The target is a TusA family sulfurtransferase from Bacillales, possibly a single domain of the full protein. TusA proteins are small carriers of sulfur.

Target sequence: MSEPTVTESVDARGSYCPGPLMELVKTIKSAQVGDVIEILSNDEGSAKDIPVWVKKMKHELVYRKKVNDYWKIAIRKKH

The binder is a nanobody, numbered sequentially along its chain rather than by an antibody scheme.

Starting binder: QVQLQESGGGLVQAGGSLRLSCAASGNIDSIFVMGWYRQAPGKERELVASIFISGNAIYADSVKGRFTISRDNAKNTVYLQMNSLKPEDTAVYYCAADDFDDFYKLIERSDDADYWGQGTQVTVSS

The predicted pose of the binder on its target:
């Protein structure tokens, strides 16, 4: 199964918690339902908190993978 | 509705330690971030520490290395271990919490969290 097309990719590398999650939240608010938003982060705390937030807010975690020294995390806006 | 109940405040000599507790009750599934603010007489309320549901923590520079925030999800309780206390730590300490959809209030130190406790006095004598 192929990965979906990313609608917008946000580079939050260099930011610490809560920066990356805040960028994701701002981007989701302006996105359309069905959009796939990717966030890049090298902050380990953010990599843990983003999936928790996504699940509780009933969005979809599309992938969460570590690439070299940072994380790629993609979510699909469901509502 | 969420209720926050602080405990553990008191009088301690400089160099001493105290452990504050904040128990959450009510609609606790909505809470993403909990933390502690403090307000000394004549001063503005300031963020001391906050902790996410994942266990990640943020500290004010003035308390780094001396204070530790922790979370017991089974008890819905957050703790603030305060070591190496100084007279300038004297303040009323308030437990605070934010919901998932506006968690940034505690993070941005806006002093406008979704829920507040009644406060507990910490007094550090020299």

The site is mostly helical. On the target, loop residues C17 and P18 lead into a hydrophobic stretch with L21, M22 and V25, while a second stretch carries G45, K48, D49, V52, W53, K56 and M57.

All structures and outcomes here are computed, not measured, and may be mistaken. Each round mutates the current lead, which at first is the starting binder.

## Round 1: D29E+F52N

Binder D29, in CDR1, grazes target K56. Binder F52, in CDR2, rests against target C17, P18 and D49. Is D29E+F52N at least as good as the current lead?

Prediction: No, it falls short.

The model finds no reliable pose. Replacing a broad ring with a small amide may remove useful packing, though the two mutations cannot be separated.

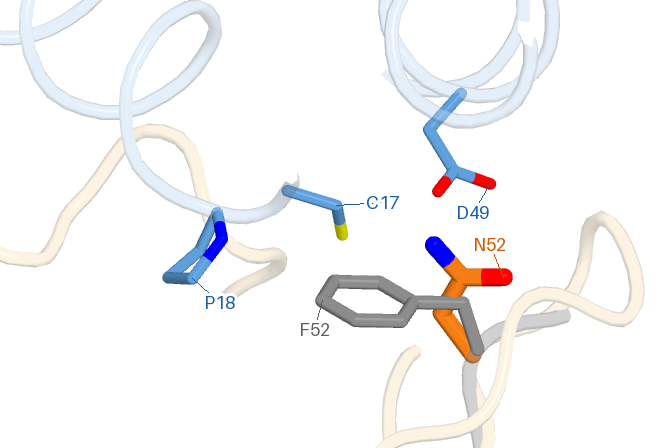
F52N laid onto the earlier design's pose by target C17, P18 and D49, with the old side chain gray, the new one orange and target residues blue. Only one of the repeated predictions is pictured each time, with dashes for its possible hydrogen bonds; a bond that most other predictions lack is treated as absent in the text.

## Round 2: D29Q+F103Y

Binder D29 only brushes target K56, while F103, in CDR3, lies against target L21, M22, V25 and W53. Should D29Q+F103Y bind more strongly?

Prediction: No, it appears to bind more weakly.

Its placement is uncertain. Tyrosine's hydroxyl may be unwelcome among these hydrophobic residues, but D29Q could also contribute.

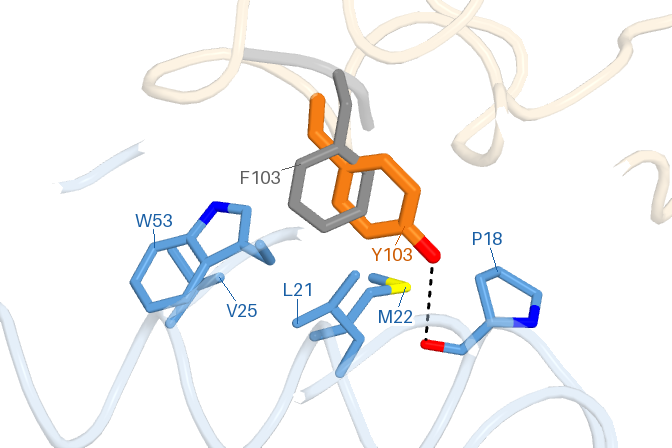
F103Y beside target P18, L21, M22, V25 and W53.

## Round 3: D29Y+N56K

Binder D29 sits at the fringe by target K56, and N56, in CDR2, touches target G45. What happens to binding with D29Y+N56K?

Prediction: Binding decreases.

No dependable pose emerges. Both replacements are bulkier, but there are no contacts to show which causes trouble.

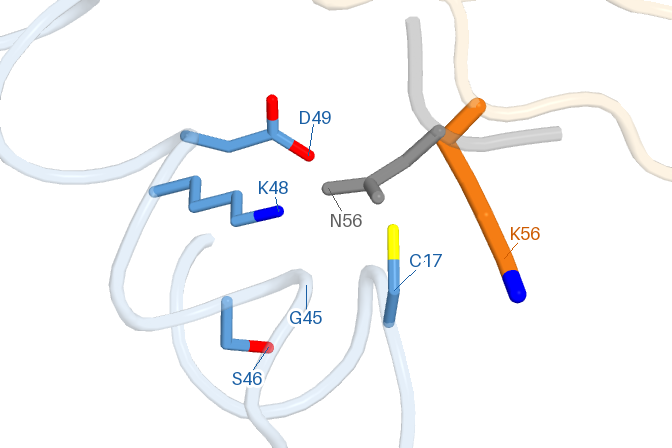
N56K near target C17, G45, K48 and D49.

## Round 4: S54D+F103Y

Binder S54, in CDR2, hydrogen-bonds to target D49, and F103 covers target L21, M22, V25 and W53. Does S54D+F103Y push affinity up or down?

Prediction: Down.

The model cannot settle on a pose. Aspartate would plausibly repel target D49, although F103Y has now appeared in two weaker variants.

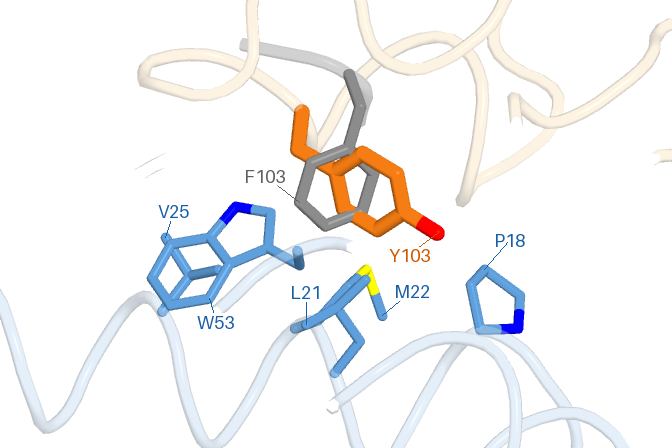
F103Y with target L21, M22, V25 and W53.

## Round 5: S54T+F103W+I107F

Binder S54 bonds to target D49. In CDR3, F103 meets target L21, M22, V25 and W53, and I107 meets target P18. Does S54T+F103W+I107F enhance binding?

Prediction: Yes, it enhances binding, and this variant becomes the current lead.

T54 keeps the hydrogen bond and packs against target K48, D49 and V52. W103 covers target P18, L21, M22 and V25, while F107 spans target P18 and M22. Binder Y104 also gains contact with target M22, V25 and K29. Larger side chains probably fill the interface better, but no single mutation can take the credit.

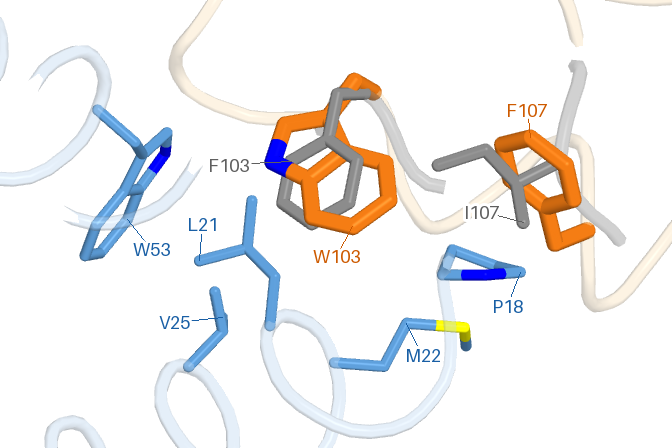
F103W and I107F by target P18, L21, M22, V25 and W53.

## Round 6: F52R+W103R

Binder F52 now touches target C17 and D49, and W103 lies across target P18, L21, M22 and V25. Does F52R+W103R match or beat the current lead?

Prediction: No, it falls far short.

No credible pose remains. Two rings give way to flexible, charged side chains, and burying a charge against the hydrophobic patch is probably costly.

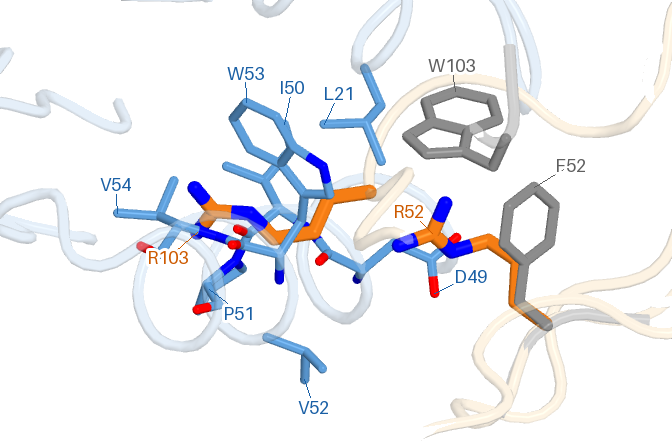
W103R and F52R laid onto the earlier design's pose near target L21, D49, V52 and W53.

## Round 7: I58V+Y104M

Binder I58, in CDR2, contacts target C17 and P18. Binder Y104, in CDR3, contacts target M22, V25 and K29, hydrogen-bonding to the lysine. Is I58V+Y104M expected to bind more strongly?

Prediction: Yes, it appears to bind more strongly, so both mutations are carried forward.

V58 retains both neighbors. M104 keeps target M22 and V25 but gives up K29, and binder F107 loses target M22. These losses do not explain the gain. Flexible methionine may fit the hydrophobic surface better, but I58V could matter too.

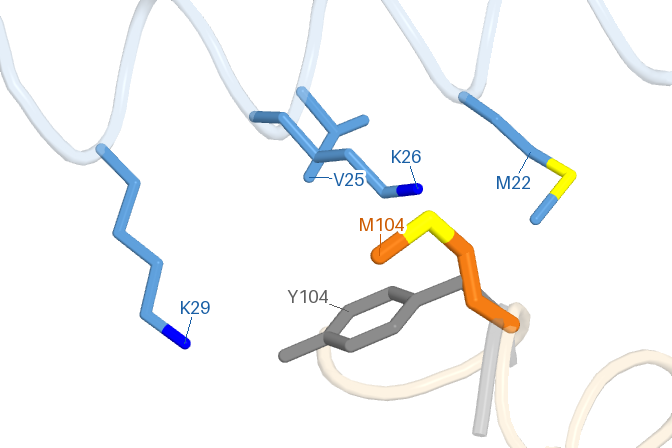
Y104M beside target M22, V25, K26 and K29.

## Round 8: F52Q+F107D

Binder F52 lies against target C17, P18 and D49, and F107 against target P18. How does binding respond to F52Q+F107D?

Prediction: Binding decreases sharply.

The model gives no trustworthy pose. Polar side chains are probably poor substitutes for the rings around the target's cysteine and proline.

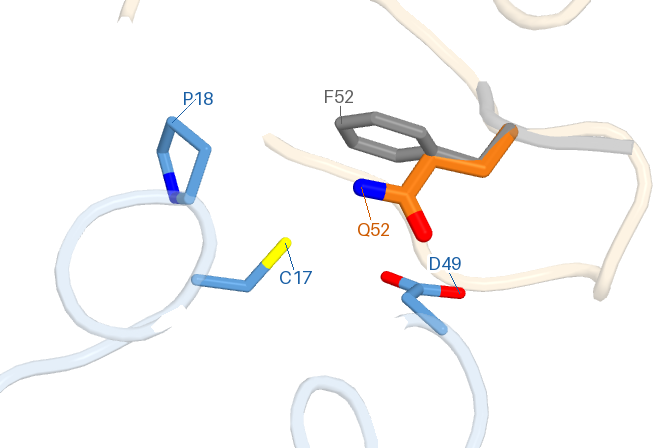
F52Q laid onto the earlier design's pose by target C17, P18 and D49.

## Round 9: F32L

Binder F32, in CDR1, nestles against target L21 and W53. Which way does F32L move affinity?

Prediction: Down, by a large margin.

This mutation alone leaves the pose uncertain. Leucine is still hydrophobic, so the ring's size and flat shape probably matter next to the target's tryptophan.

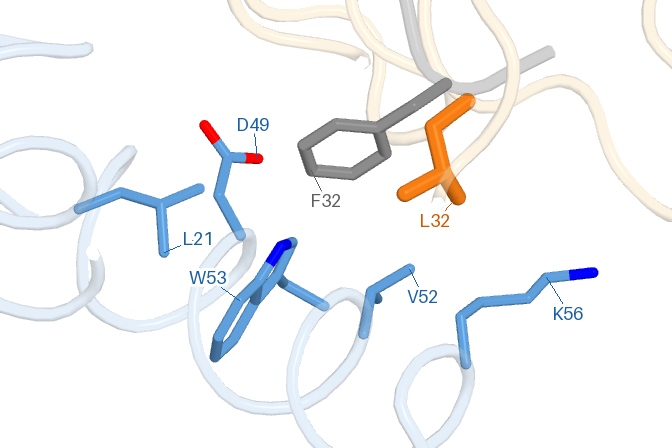
F32L among target L21, D49, V52, W53 and K56.

## Round 10: N56D

Binder N56 touches target C17 and G45 and hydrogen-bonds to target D49. Does N56D improve binding?

Prediction: No, binding is about the same, and the current lead keeps N56.

D56 touches target C17, G45 and D49, but loses the hydrogen bond and sits near the like charges of target D43 and D49. Binder F52 also loses target D49. The contacts suggest a penalty and do not explain the tolerance.

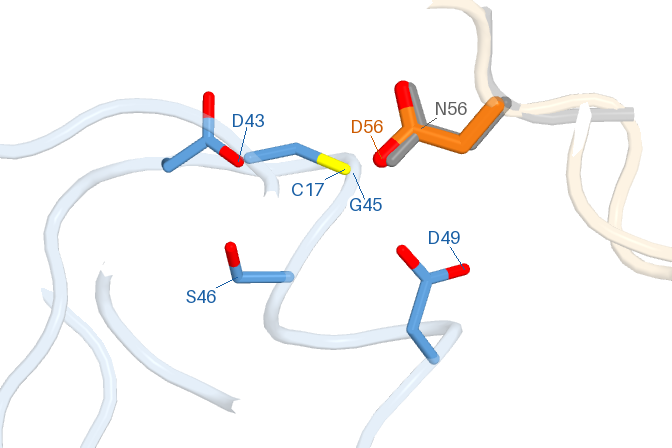
N56D near target C17, D43, G45 and D49.

## Round 11: F32E+V58I+E108Y

Binder F32 meets target L21 and W53, and V58 meets target C17 and P18. E108, in CDR3, skims target M22 and K26. Does F32E+V58I+E108Y hold up against the current lead?

Prediction: No, it falls well below it.

No reliable pose is found. Given the result for F32L, replacing that ring with a charge is the likeliest cause, though it is not isolated here.

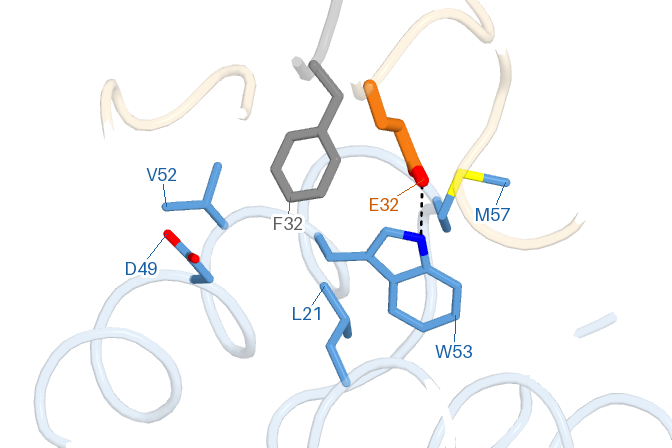
F32E among target L21, D49, V52, W53 and M57.

## Round 12: T54R+V58W+E108Y

Binder T54 packs against target K48, D49 and V52, with a hydrogen bond to D49 and a backbone one to K48. V58 touches target C17 and P18, and E108 grazes target M22 and K26. Should T54R+V58W+E108Y bind more tightly?

Prediction: No, it appears to bind much more weakly.

Its placement is unresolved. Arginine could in principle pair with target D49, but it and tryptophan may crowd spaces that suit small side chains.

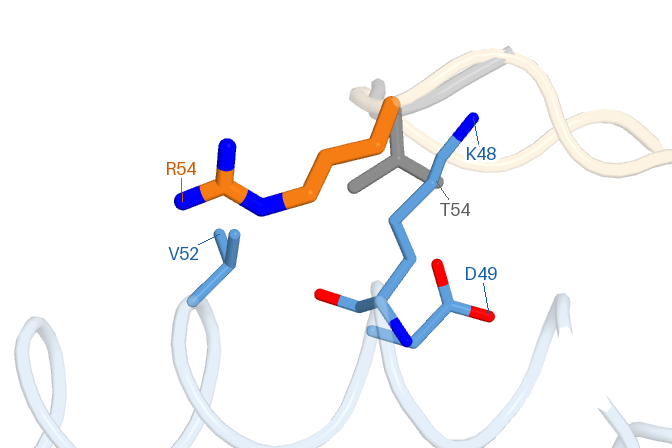
T54R laid onto the earlier design's pose by target K48, D49 and V52.

## Round 13: M34T

Binder M34, in CDR1, makes no consistent contact with the target. What does M34T do to binding?

Prediction: Binding increases, and M34T joins the current lead.

T34 makes no consistent contact either, so the interface offers no explanation. This position usually points into a nanobody's core, and the mutation may subtly reposition the loops.

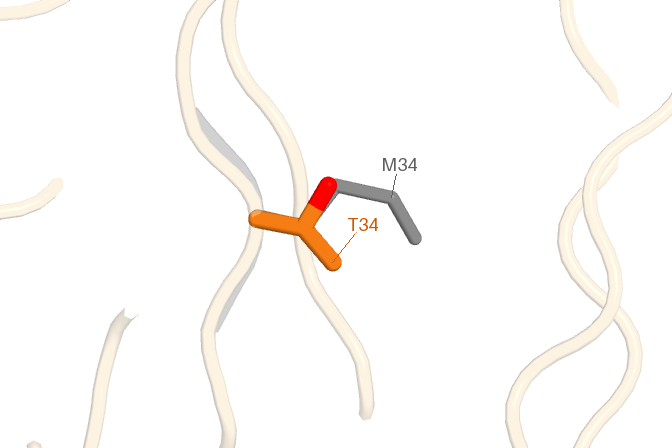
M34T, with no target residue close enough to be drawn.

## Round 14: D101P+W103F

Binder D101, in CDR3, touches target M57, and W103 covers target P18, L21, M22 and V25. Does D101P+W103F raise or lower affinity?

Prediction: It lowers it greatly.

P101 still touches target M57. F103 keeps target L21, M22 and V25 but trades P18 for W53. The smaller ring may fill the patch less well, and proline may strain the loop.

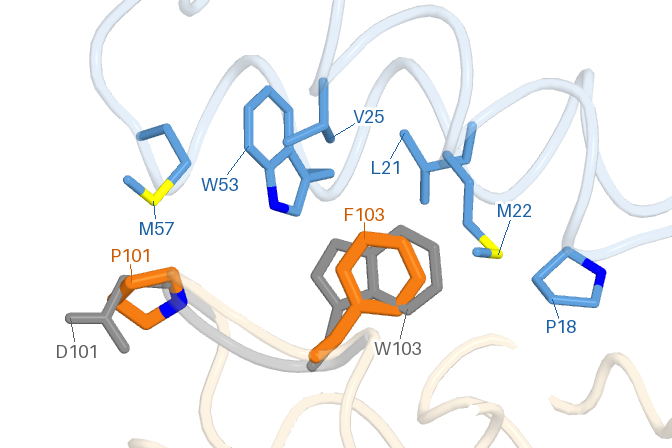
W103F and D101P by target P18, L21, M22, V25, W53 and M57.

## Round 15: D29E+F32L+M104W

Binder D29 brushes target K56, F32 meets target L21 and W53, and M104 rests on target M22 and V25. Does D29E+F32L+M104W enhance binding?

Prediction: No, it reduces binding substantially.

There is no dependable pose. F32L was already very damaging alone, so this says little about the other two mutations.

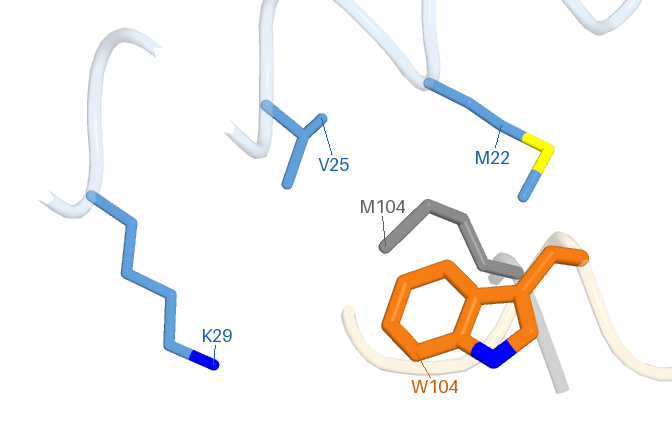
M104W beside target M22, V25 and K29.

## Round 16: W103F+A113G

Binder W103 spans target P18, L21, M22 and V25, while A113, in CDR3, has no lasting target contact. Is W103F+A113G at least the equal of the current lead?

Prediction: No, it falls far short.

F103 again exchanges target P18 for W53, and G113 stays off the interface. Two large losses sharing W103F suggest that tryptophan matters, although glycine could also loosen the loop.

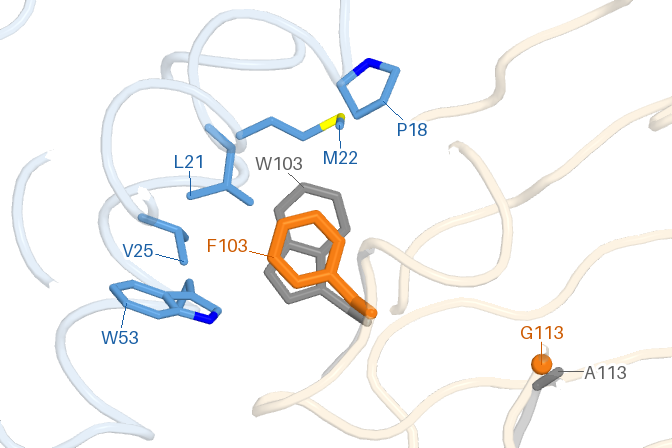
W103F and A113G, with target P18, L21, M22, V25 and W53.

## Round 17: F107I

Binder F107 rests against target P18. Is F107I expected to bind more strongly?

Prediction: No, it appears far weaker.

I107 only grazes target P18. Binder F52 shifts its contact from target D49 to P18, and N56 hydrogen-bonds to the backbone of target G45. Aromatic rings pack well against proline, and isoleucine probably cannot supply that broad face.

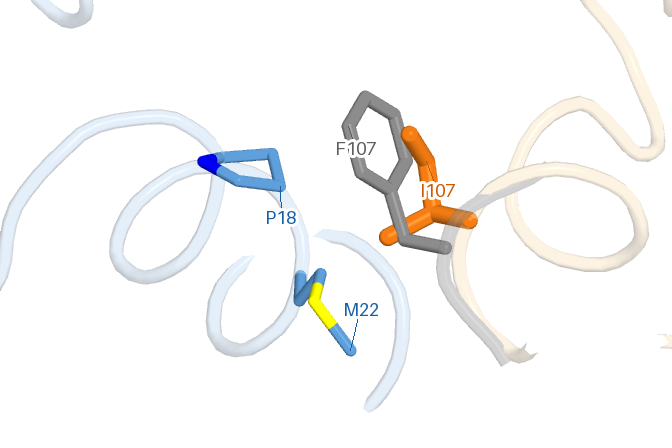
F107I beside target P18 and M22.

## Round 18: F107L

The current lead still has F107 against target P18. What happens to binding with F107L?

Prediction: Binding decreases steeply.

L107 does pack against target P18, and binder F52 and N56 rearrange as they did with isoleucine. Merely touching the proline seems insufficient, which strengthens the case for a ring.

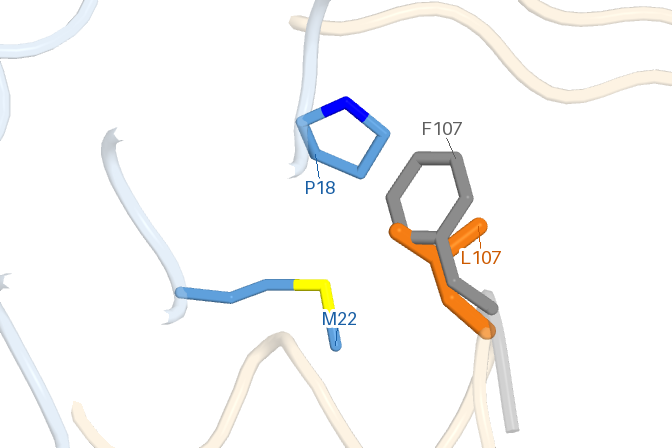
F107L beside target P18 and M22.

## Round 19: F52V+D101S

Binder F52 contacts target C17 and D49, and D101 contacts target M57. Does F52V+D101S send affinity up or down?

Prediction: Far down.

V52 of the binder scarcely reaches target C17 and D49, and binder V58 loses target C17. S101 keeps target M57, while binder N56 gains a hydrogen bond to the backbone of target G45. Valine probably leaves a gap, though D101S may contribute.

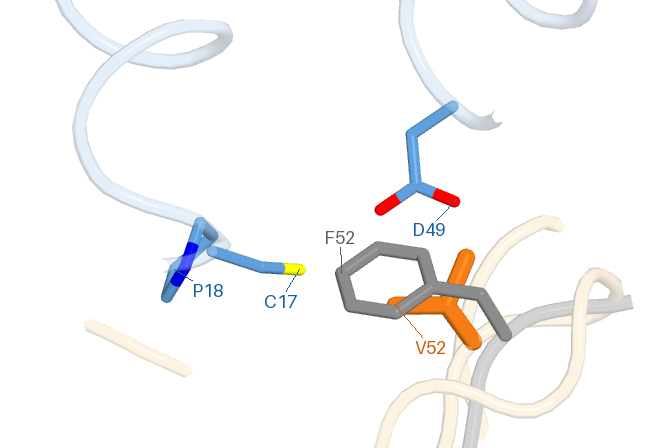
F52V by target C17, P18 and D49.

## What this target wants

The best design comes from round 13 and carries M34T+S54T+I58V+F103W+Y104M+I107F. It is predicted to bind far better than the starting binder, with moderate confidence in the modelled interface.

Final binder: QVQLQESGGGLVQAGGSLRLSCAASGNIDSIFVTGWYRQAPGKERELVASIFITGNAVYADSVKGRFTISRDNAKNTVYLQMNSLKPEDTAVYYCAADDFDDWMKLFERSDDADYWGQGTQVTVSS

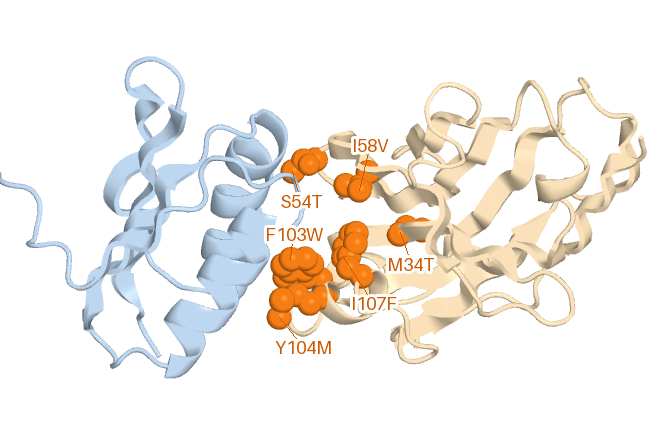
The final complex, with the target pale blue, the binder pale orange and side chains that differ from the start as orange spheres.

The predictions favor aromatic rings over the target's hydrophobic surface. The clearest cases, from single mutations, are binder F32 against target L21 and W53, and binder F107 against target P18. Combined mutations also support binder W103 across target P18, L21, M22 and V25, and binder F52 by target C17 and D49. Binder F100, never mutated, packs against target V52, W53 and K56 and makes a backbone hydrogen bond to W53.

Around these rings, the favored binder has a small hydrogen-bonding T54 at target D49, a compact V58 at target C17, and a flexible, hydrophobic M104 on target M22 and V25. Binder position 56 accepts asparagine or aspartate, and T34 helps without steady target contact.

The predictions argue against replacing the rings with aliphatic, polar or charged side chains. More tentatively, they disfavor charge at binder position 54 and great bulk at position 58.